# Substitutions in a nanobody against a HicA family toxin

The target is an addiction module toxin of the HicA family: MSSVDYSRLRSLAARRLIRALLDEGFLFVRQRGSHRRYAHPDGRRVTVPFTRSGETFAAGTLKSIIELQAKWSGEDLQRMGLL

The starting nanobody, numbered sequentially rather than by an antibody scheme, is: EVQVVESGGGLVQPGGSLRLSCAASGFTDGGKNNVTAWYRQAPGNQHERVAIIFLKGRTYYPDSVKGRFTISRDNAKNTGYLQMNSLKSEDTAVYYCARFKINWDDGTQTYYWGQGTQVTVSS

Predicted starting complex, target first:
């Protein structure tokens, strides 16, 4: 389990997370309502709550996206400039 | 008008090689925001992505072709390539080039497809 300090990420806007996904090789699949799905060629899938604004995420949602779905470590986040 | 055109398909014996090309034109940014991918579809089957190369040069392949197929691109010519070695009869399909223009501001991409080029592997 990574040692990511999610308190530093609570203000992370959905737009910024999505740009990181695109930069890391995820591609948009579809949106249904306020949920967007991204897929990586290696089989990973990420669902991102997304509306028009720069909304942030509930802490559990962000942790799920980063650790369980995208499978990013703290080192990955630092490399991406998110930490 | 954006155009994506494949070439290089043909008939080859098992164990042979082919190199496919994917020329693109008409992109307002010269194609620099394009991800390039190759797909294939045999009759009666769903399509399968067989190679993809991202803007920073990372590549991915499914196990069915890993080690035999190599995707590359020449950014100056806005042209992508698929080198196919050690071809097998199961590689017989129509091969399609796709360009994914990344729309950074809205987090999506726009797809542009070629018309396909036939690859037939038979003895």
């Amino acid at each position: 389990m990574s040692s990511v300090d999610y308190s530093r990420l609570r203000s992370l806007a959905a737009r910024r997370l999505i740009r990181a996904l695109l930069d890391e090789g995820f591609l948009f699949v579809r949106q249904r309502g306020s949920h967007r799905r991204y897929a990586h060629p290696d089989g990973r899938r990420v669902t991102v709550p997304f509306t028009r604004s720069g909304e942030t995420f509930a802490a559990g949602t962000l942790k799920s996206i980063i650790e369980l779905q995208a499978k990013w470590s703290g080192e990955d986040l630092q490399r991406m400039g998110l930490l | 008008e954006v155009q994506v055109v494949e070439s290089g398909g043909g008939l080859v014996q098992p164990g042979g090689s082919l190199r496919l090309s994917c020329a693109a034109s008409g992109f307002t940014d010269g194609g620099k925001n394009n991800v390039t991918a190759w797909y294939r579809q045999a009759p009666g089957n769903q399509h399968e992505r067989v190679a993809i190369i991202f803007l920073k040069g990372r590549t991915y392949y499914p196990d069915s072709v890993k080690g035999r197929f190599t995707i590359s691109r020449d950014n100056a010519k806005n042209t992508g390539y698929l080198q196919m070695n050690s071809l097998k009869s199961e590689d017989t399909a129509v091969y399609y080039c796709a360009r994914f223009k990344i729309n950074w501001d809205d987090g999506t991409q726009t797809y542009y497809w070629g018309q396909g080029t036939q690859v037939t592997v038979s003895s």

All structures and effects on binding here are computed, and none has been measured.

## T108Y

What happens if Thr108, in the nanobody's CDR3 loop, becomes tyrosine? The variant ranks far worse than the starting design, which remains our reference. Threonine rests against the target's Phe28, whereas the tyrosine variant cannot be placed reliably on the target. A rigid ring may be hard to accommodate here.

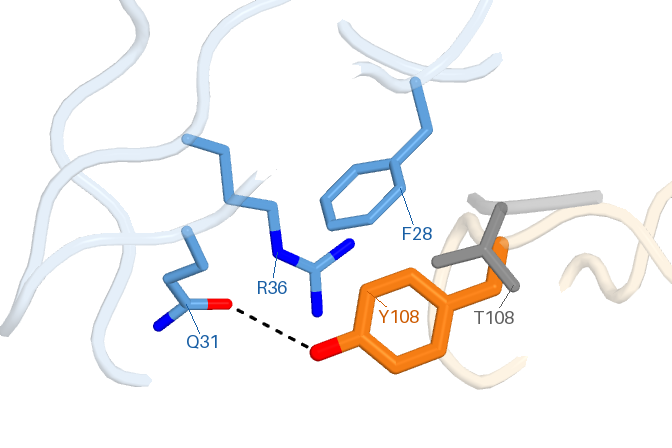
T108Y near target Phe28, Gln31 and Arg36, with the old side chain gray, the new one orange and target residues blue. Each close-up shows one of several predicted models, with close polar atoms joined by dashes; only those that persist from model to model count as bonds in the text.

## F100Y + G107F

Suppose CDR3 gains a hydroxyl at position 100 and a ring at 107: what follows? The pair is predicted to be harmless, but no improvement, so the reference stays. Tyr100 meets the target's Leu27 as phenylalanine did. Phe107 keeps glycine's backbone hydrogen bond to target Tyr38 and adds contacts with Arg15, Ile18, Leu22 and Phe50. Touching more of the target does not guarantee a better rank.

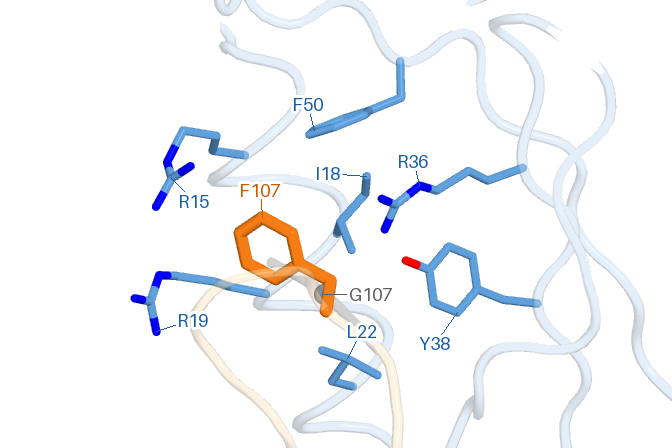
G107F among target Arg15, Ile18, Arg19, Leu22, Arg36, Tyr38 and Phe50.

## G107E

How about glutamate in place of the same glycine? This substitution is expected to hurt badly and is dropped. Gly107 bonds through its backbone to the target's Tyr38, but with glutamate no dependable complex emerges. One possible cost is bringing a charge near the target's nonpolar Ile18 and Leu22.

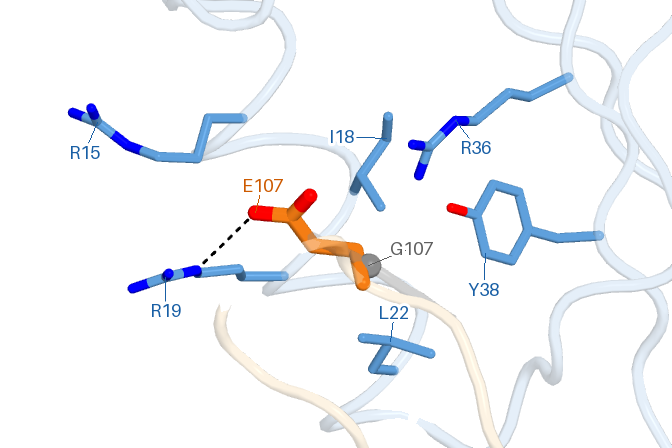
G107E with target Arg15, Ile18, Arg19, Leu22, Arg36 and Tyr38.

## D106Q + Q109M

What if CDR3 takes glutamine at 106 and methionine at 109? The variant is far inferior by the score, and neither substitution is kept. In the reference, the backbone of Asp106 bonds to target Arg36, while Gln109 lies against target Leu27 and Phe28 and hydrogen-bonds to the latter's backbone. Methionine lacks the amide for that bond. This may matter, but the variant's placement is uncertain and either substitution could be responsible.

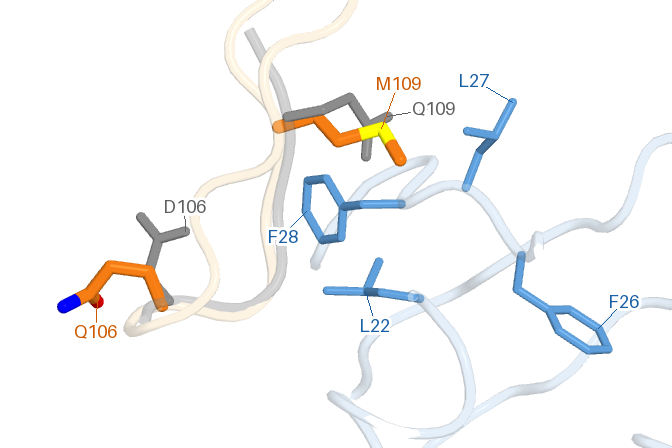
Q109M and D106Q, shown with target Leu22, Phe26, Leu27 and Phe28.

## D106L

Does it matter if Asp106 alone becomes leucine? The variant ranks better and becomes the reference. Both residues bond to the target's Arg36 through the backbone, which requires no acidic side chain. Leucine gains no new partner, so the contacts leave the improvement unexplained.

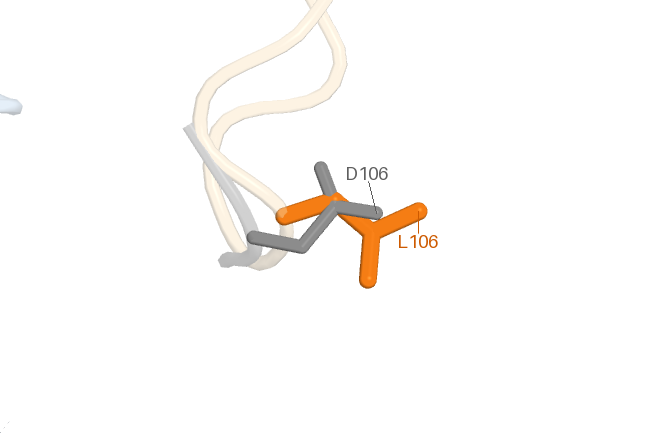
D106L, with no target residue near enough to draw.

## I102Y + T108V

What comes of tyrosine at 102 together with valine at 108, both in CDR3? The ranking hardly moves, and the reference is retained. Tyr102 takes over isoleucine's contact with target Leu22, and Val108 still touches target Phe28. Valine resembles threonine in shape but has no hydroxyl, suggesting that this group is dispensable.

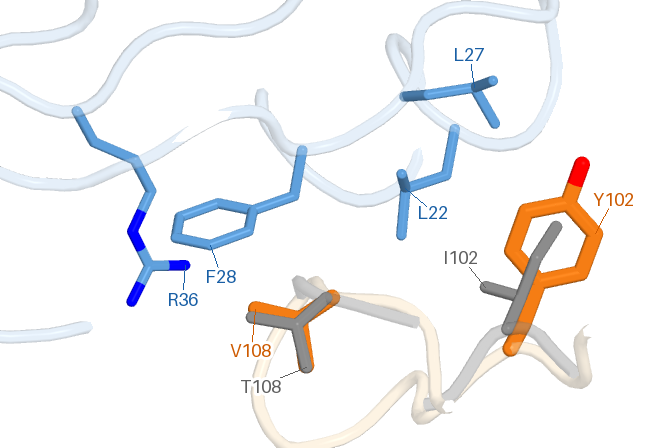
T108V and I102Y beside target Leu22, Leu27, Phe28 and Arg36.

## F54L

Turning to CDR2, how does leucine compare with Phe54? The substitution is predicted to be helpful, and it joins D106L in the reference. Leucine covers the target's Gly25 and Pro41 just as phenylalanine did, and the binder's Lys56 gains a salt bridge to target Glu24. The smaller side chain may let CDR2 settle more favorably against these loop residues.

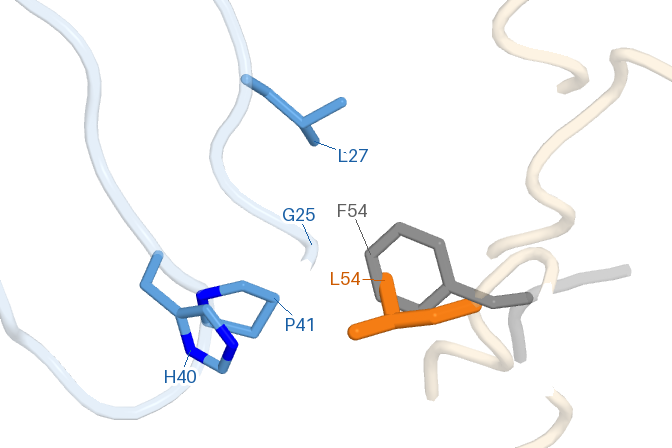
F54L next to target Gly25, Leu27, His40 and Pro41.

## R58S + T108M

What should we expect from serine at 58 in CDR2 and methionine at 108 in CDR3? The variant ranks about level with the reference and is not adopted. Arg58 paired with target Glu24 in the starting design, but by now has no stable partner, and neither does serine. Met108 maintains the contact with target Phe28. The binder's framework residue Arg49 loses touch with target Pro41, with no evident net cost.

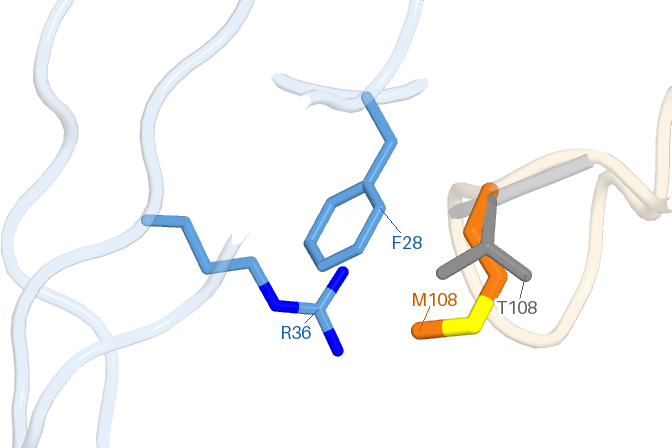
T108M alongside target Phe28 and Arg36.

## L106D + G107R

If aspartate returns to 106 and arginine replaces Gly107, how does the nanobody fare? It is expected to be a much weaker binder, so the reference stands. The backbone bonds to target Arg36 and Tyr38 survive, including one to Arg36 that Gly107 also makes by this stage. Arg107 even adds contacts with target Arg15, Ile18 and Leu22, and a hydrogen bond to the backbone of Arg15.

Undoing D106L plausibly accounts for some of the loss. A positive charge beside the target's Arg15 and its nonpolar neighbors may add to it, though arginine is not tested alone.

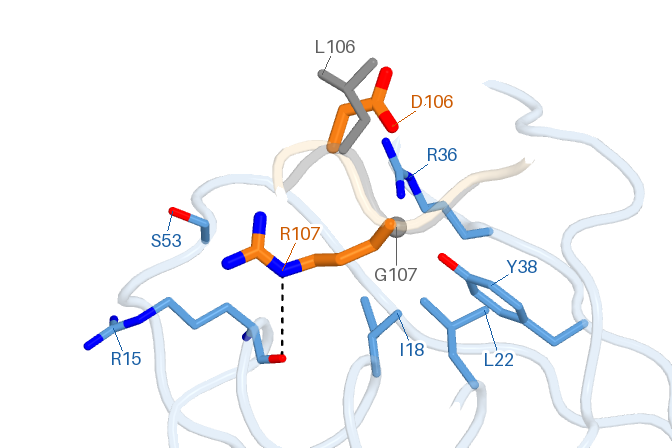
G107R and L106D with target Arg15, Ile18, Leu22, Arg36, Tyr38 and Ser53.

## L106V

And if Leu106 shortens to valine? The change is predicted to be neutral, and leucine stays. The backbone bond to target Arg36 persists. Elsewhere, binder Lys56 comes against target Asp23 and binder Arg49 parts from target Pro41. Either aliphatic residue seems to serve at a position whose contact runs through the main chain.

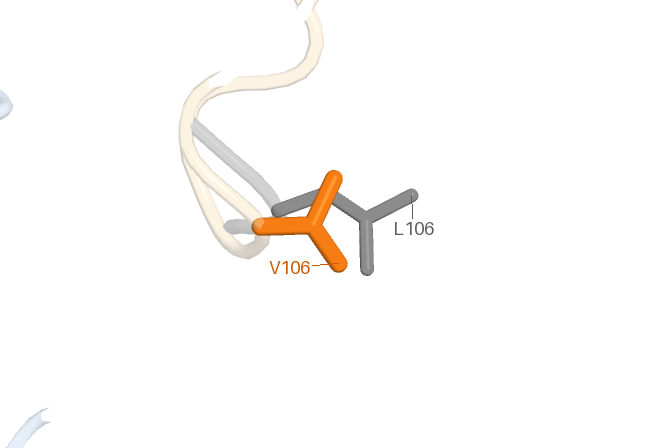
L106V, with no target residue within drawing distance.

## F100I + W104F

What is the effect of shrinking two CDR3 aromatics, Phe100 to isoleucine and Trp104 to phenylalanine? This variant is superior by the score, and both substitutions enter the reference. Ile100 still meets target Leu27, and Phe104 lies along Arg19, Leu22 and Asp23 of the target's helix, as tryptophan did. Binder Arg49 loses its contact with target Pro41.

Since both positions keep their partners, the smaller side chains may simply fit the same surfaces more comfortably. We cannot say which deserves the credit.

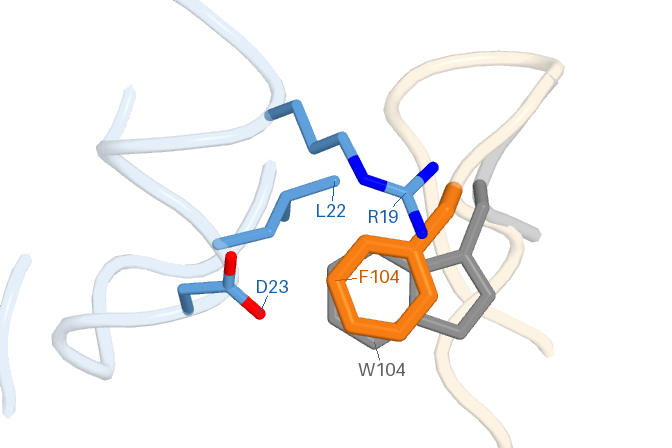
W104F against target Arg19, Leu22 and Asp23.

## G107A

How much difference does one methyl group make at position 107? Alanine is predicted to be harmful, and glycine is kept. The backbone bond to target Tyr38 remains, but the one to Arg36 disappears. Target Asp23 also loses contact with binder Phe104 while gaining one with binder Lys56.

Glycine may allow a backbone shape that alanine disturbs. Lack of room is unlikely to be the whole story, because phenylalanine was tolerated here alongside F100Y, perhaps repaying its cost through extra contacts.

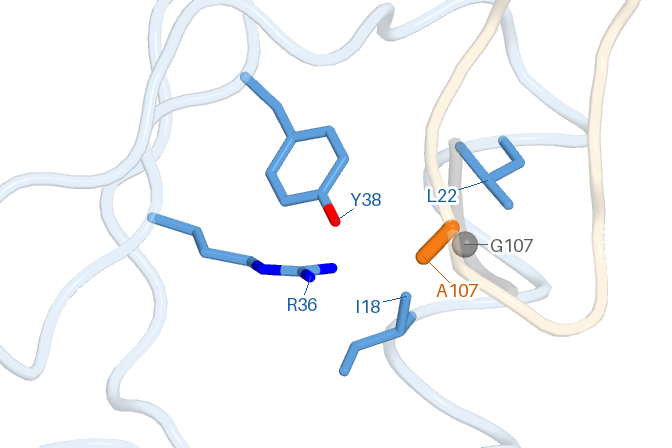
G107A near target Ile18, Leu22, Arg36 and Tyr38.

## F104Y

What does a hydroxyl on the ring of Phe104 do? It leaves the ranking essentially unchanged, so phenylalanine remains. Tyrosine keeps the contacts with target Arg19, Leu22 and Asp23 and adds a hydrogen bond to Asp23. Polar groups give up bonds to water when they pair, which may be why this one brings no net gain.

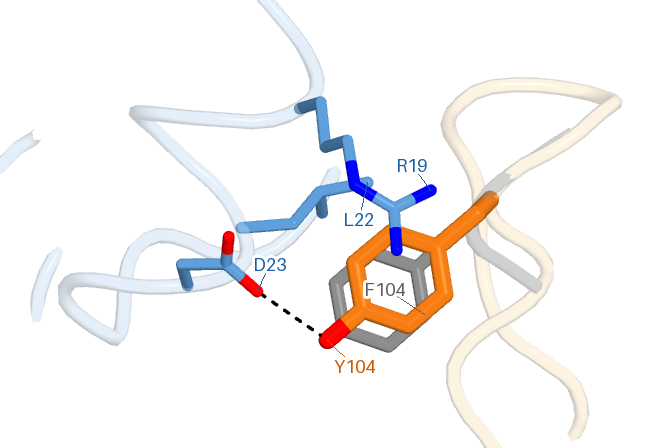
F104Y beside target Arg19, Leu22 and Asp23.

## T108M

How does methionine at 108 behave on its own? It is expected neither to help nor to hurt, and the reference keeps threonine. Both side chains lean on target Phe28. Binder Arg49 regains target Pro41 and binder Lys56 forms a salt bridge with target Asp23, without apparent benefit. Methionine's flexibility may explain why it is accepted where tyrosine was not.

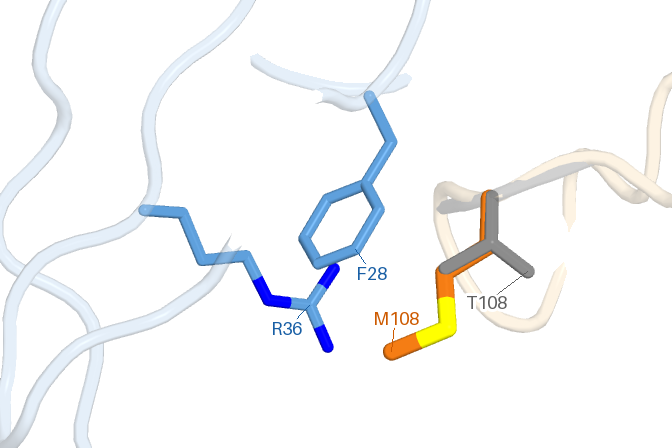
T108M with target Phe28 and Arg36.

## G31S

Over in CDR1, what happens when Gly31 becomes serine? The variant ranks about the same and is not carried forward. Neither residue makes lasting contact with the target, which fits a position outside the modeled interface.

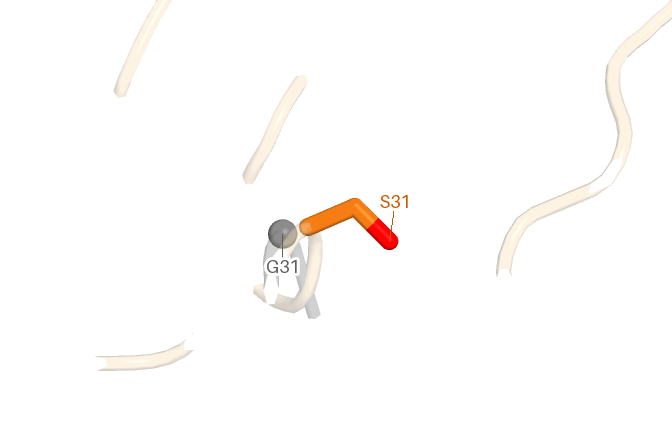
G31S, with no target residue close enough to appear.

## K56D + Q109Y

What if the charge at 56 in CDR2 is reversed while Gln109 in CDR3 becomes tyrosine? The variant ranks far worse, leaving the reference in place. Lys56 formed a salt bridge with target Glu24, despite the like charge of target Arg79 nearby, whereas aspartate finds no partner. Tyr109 retains target Leu27 and Phe28 and reaches Leu22, but its hydrogen bond moves from the backbone of Phe28 to that of Phe26.

Although binder Arg58 gains a bond to the backbone of target Glu24, the binder's Leu54, Ile100 and Phe104 separate from target Pro41, Leu27 and Asp23, respectively. This suggests a shift across the interface, which either substitution could cause.

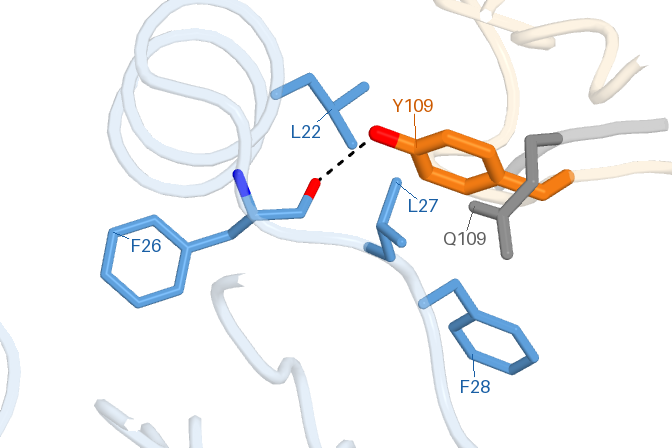
Q109Y among target Leu22, Phe26, Leu27 and Phe28.

## D106L + F54L + F100I + W104F

The best design overall carries these four substitutions and ranks far better than the start, with a confidently modeled interface. Its sequence is: EVQVVESGGGLVQPGGSLRLSCAASGFTDGGKNNVTAWYRQAPGNQHERVAIILLKGRTYYPDSVKGRFTISRDNAKNTGYLQMNSLKSEDTAVYYCARIKINFDLGTQTYYWGQGTQVTVSS

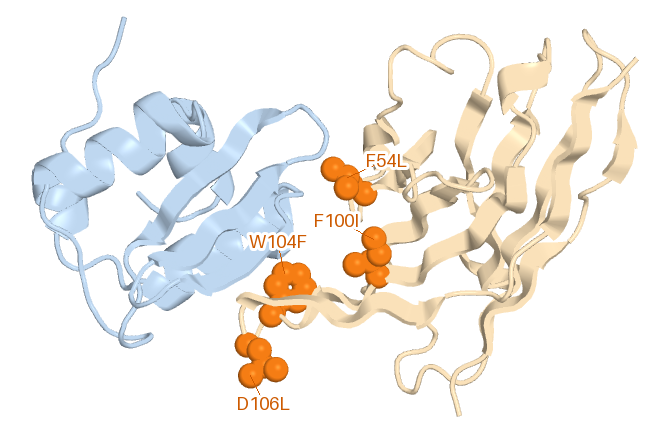
The whole final complex, with the target pale blue, the binder pale orange and side chains that differ from the start as orange spheres.

What, then, does this target want from a binder? The predictions favor a CDR3 with moderately sized nonpolar side chains: Ile100 on the target's strand residue Leu27, Ile102 on Leu22, and Phe104 along the helix from Arg19 to Asp23. Binder positions 106 and 107 hold target Arg36 and Tyr38 through backbone bonds, with leucine or valine favored at 106 and glycine the safest choice at 107. Threonine, valine or methionine can serve at 108 against target Phe28, whose backbone bonds to the amide of binder Gln109.

In CDR2, the favored arrangement gathers Ile52, Leu54 and Tyr60 around the target's Pro41 and pairs Lys56 with target Glu24.

The predictions argue against aspartate at 106, alanine or a charged residue at 107, and tyrosine at 108. They also counsel caution in replacing Gln109 or reversing the charge of Lys56, although those changes, like arginine at 107, appear only in pairs. Throughout, they reward suitable side chains at existing contacts more than larger ones that reach for new partners.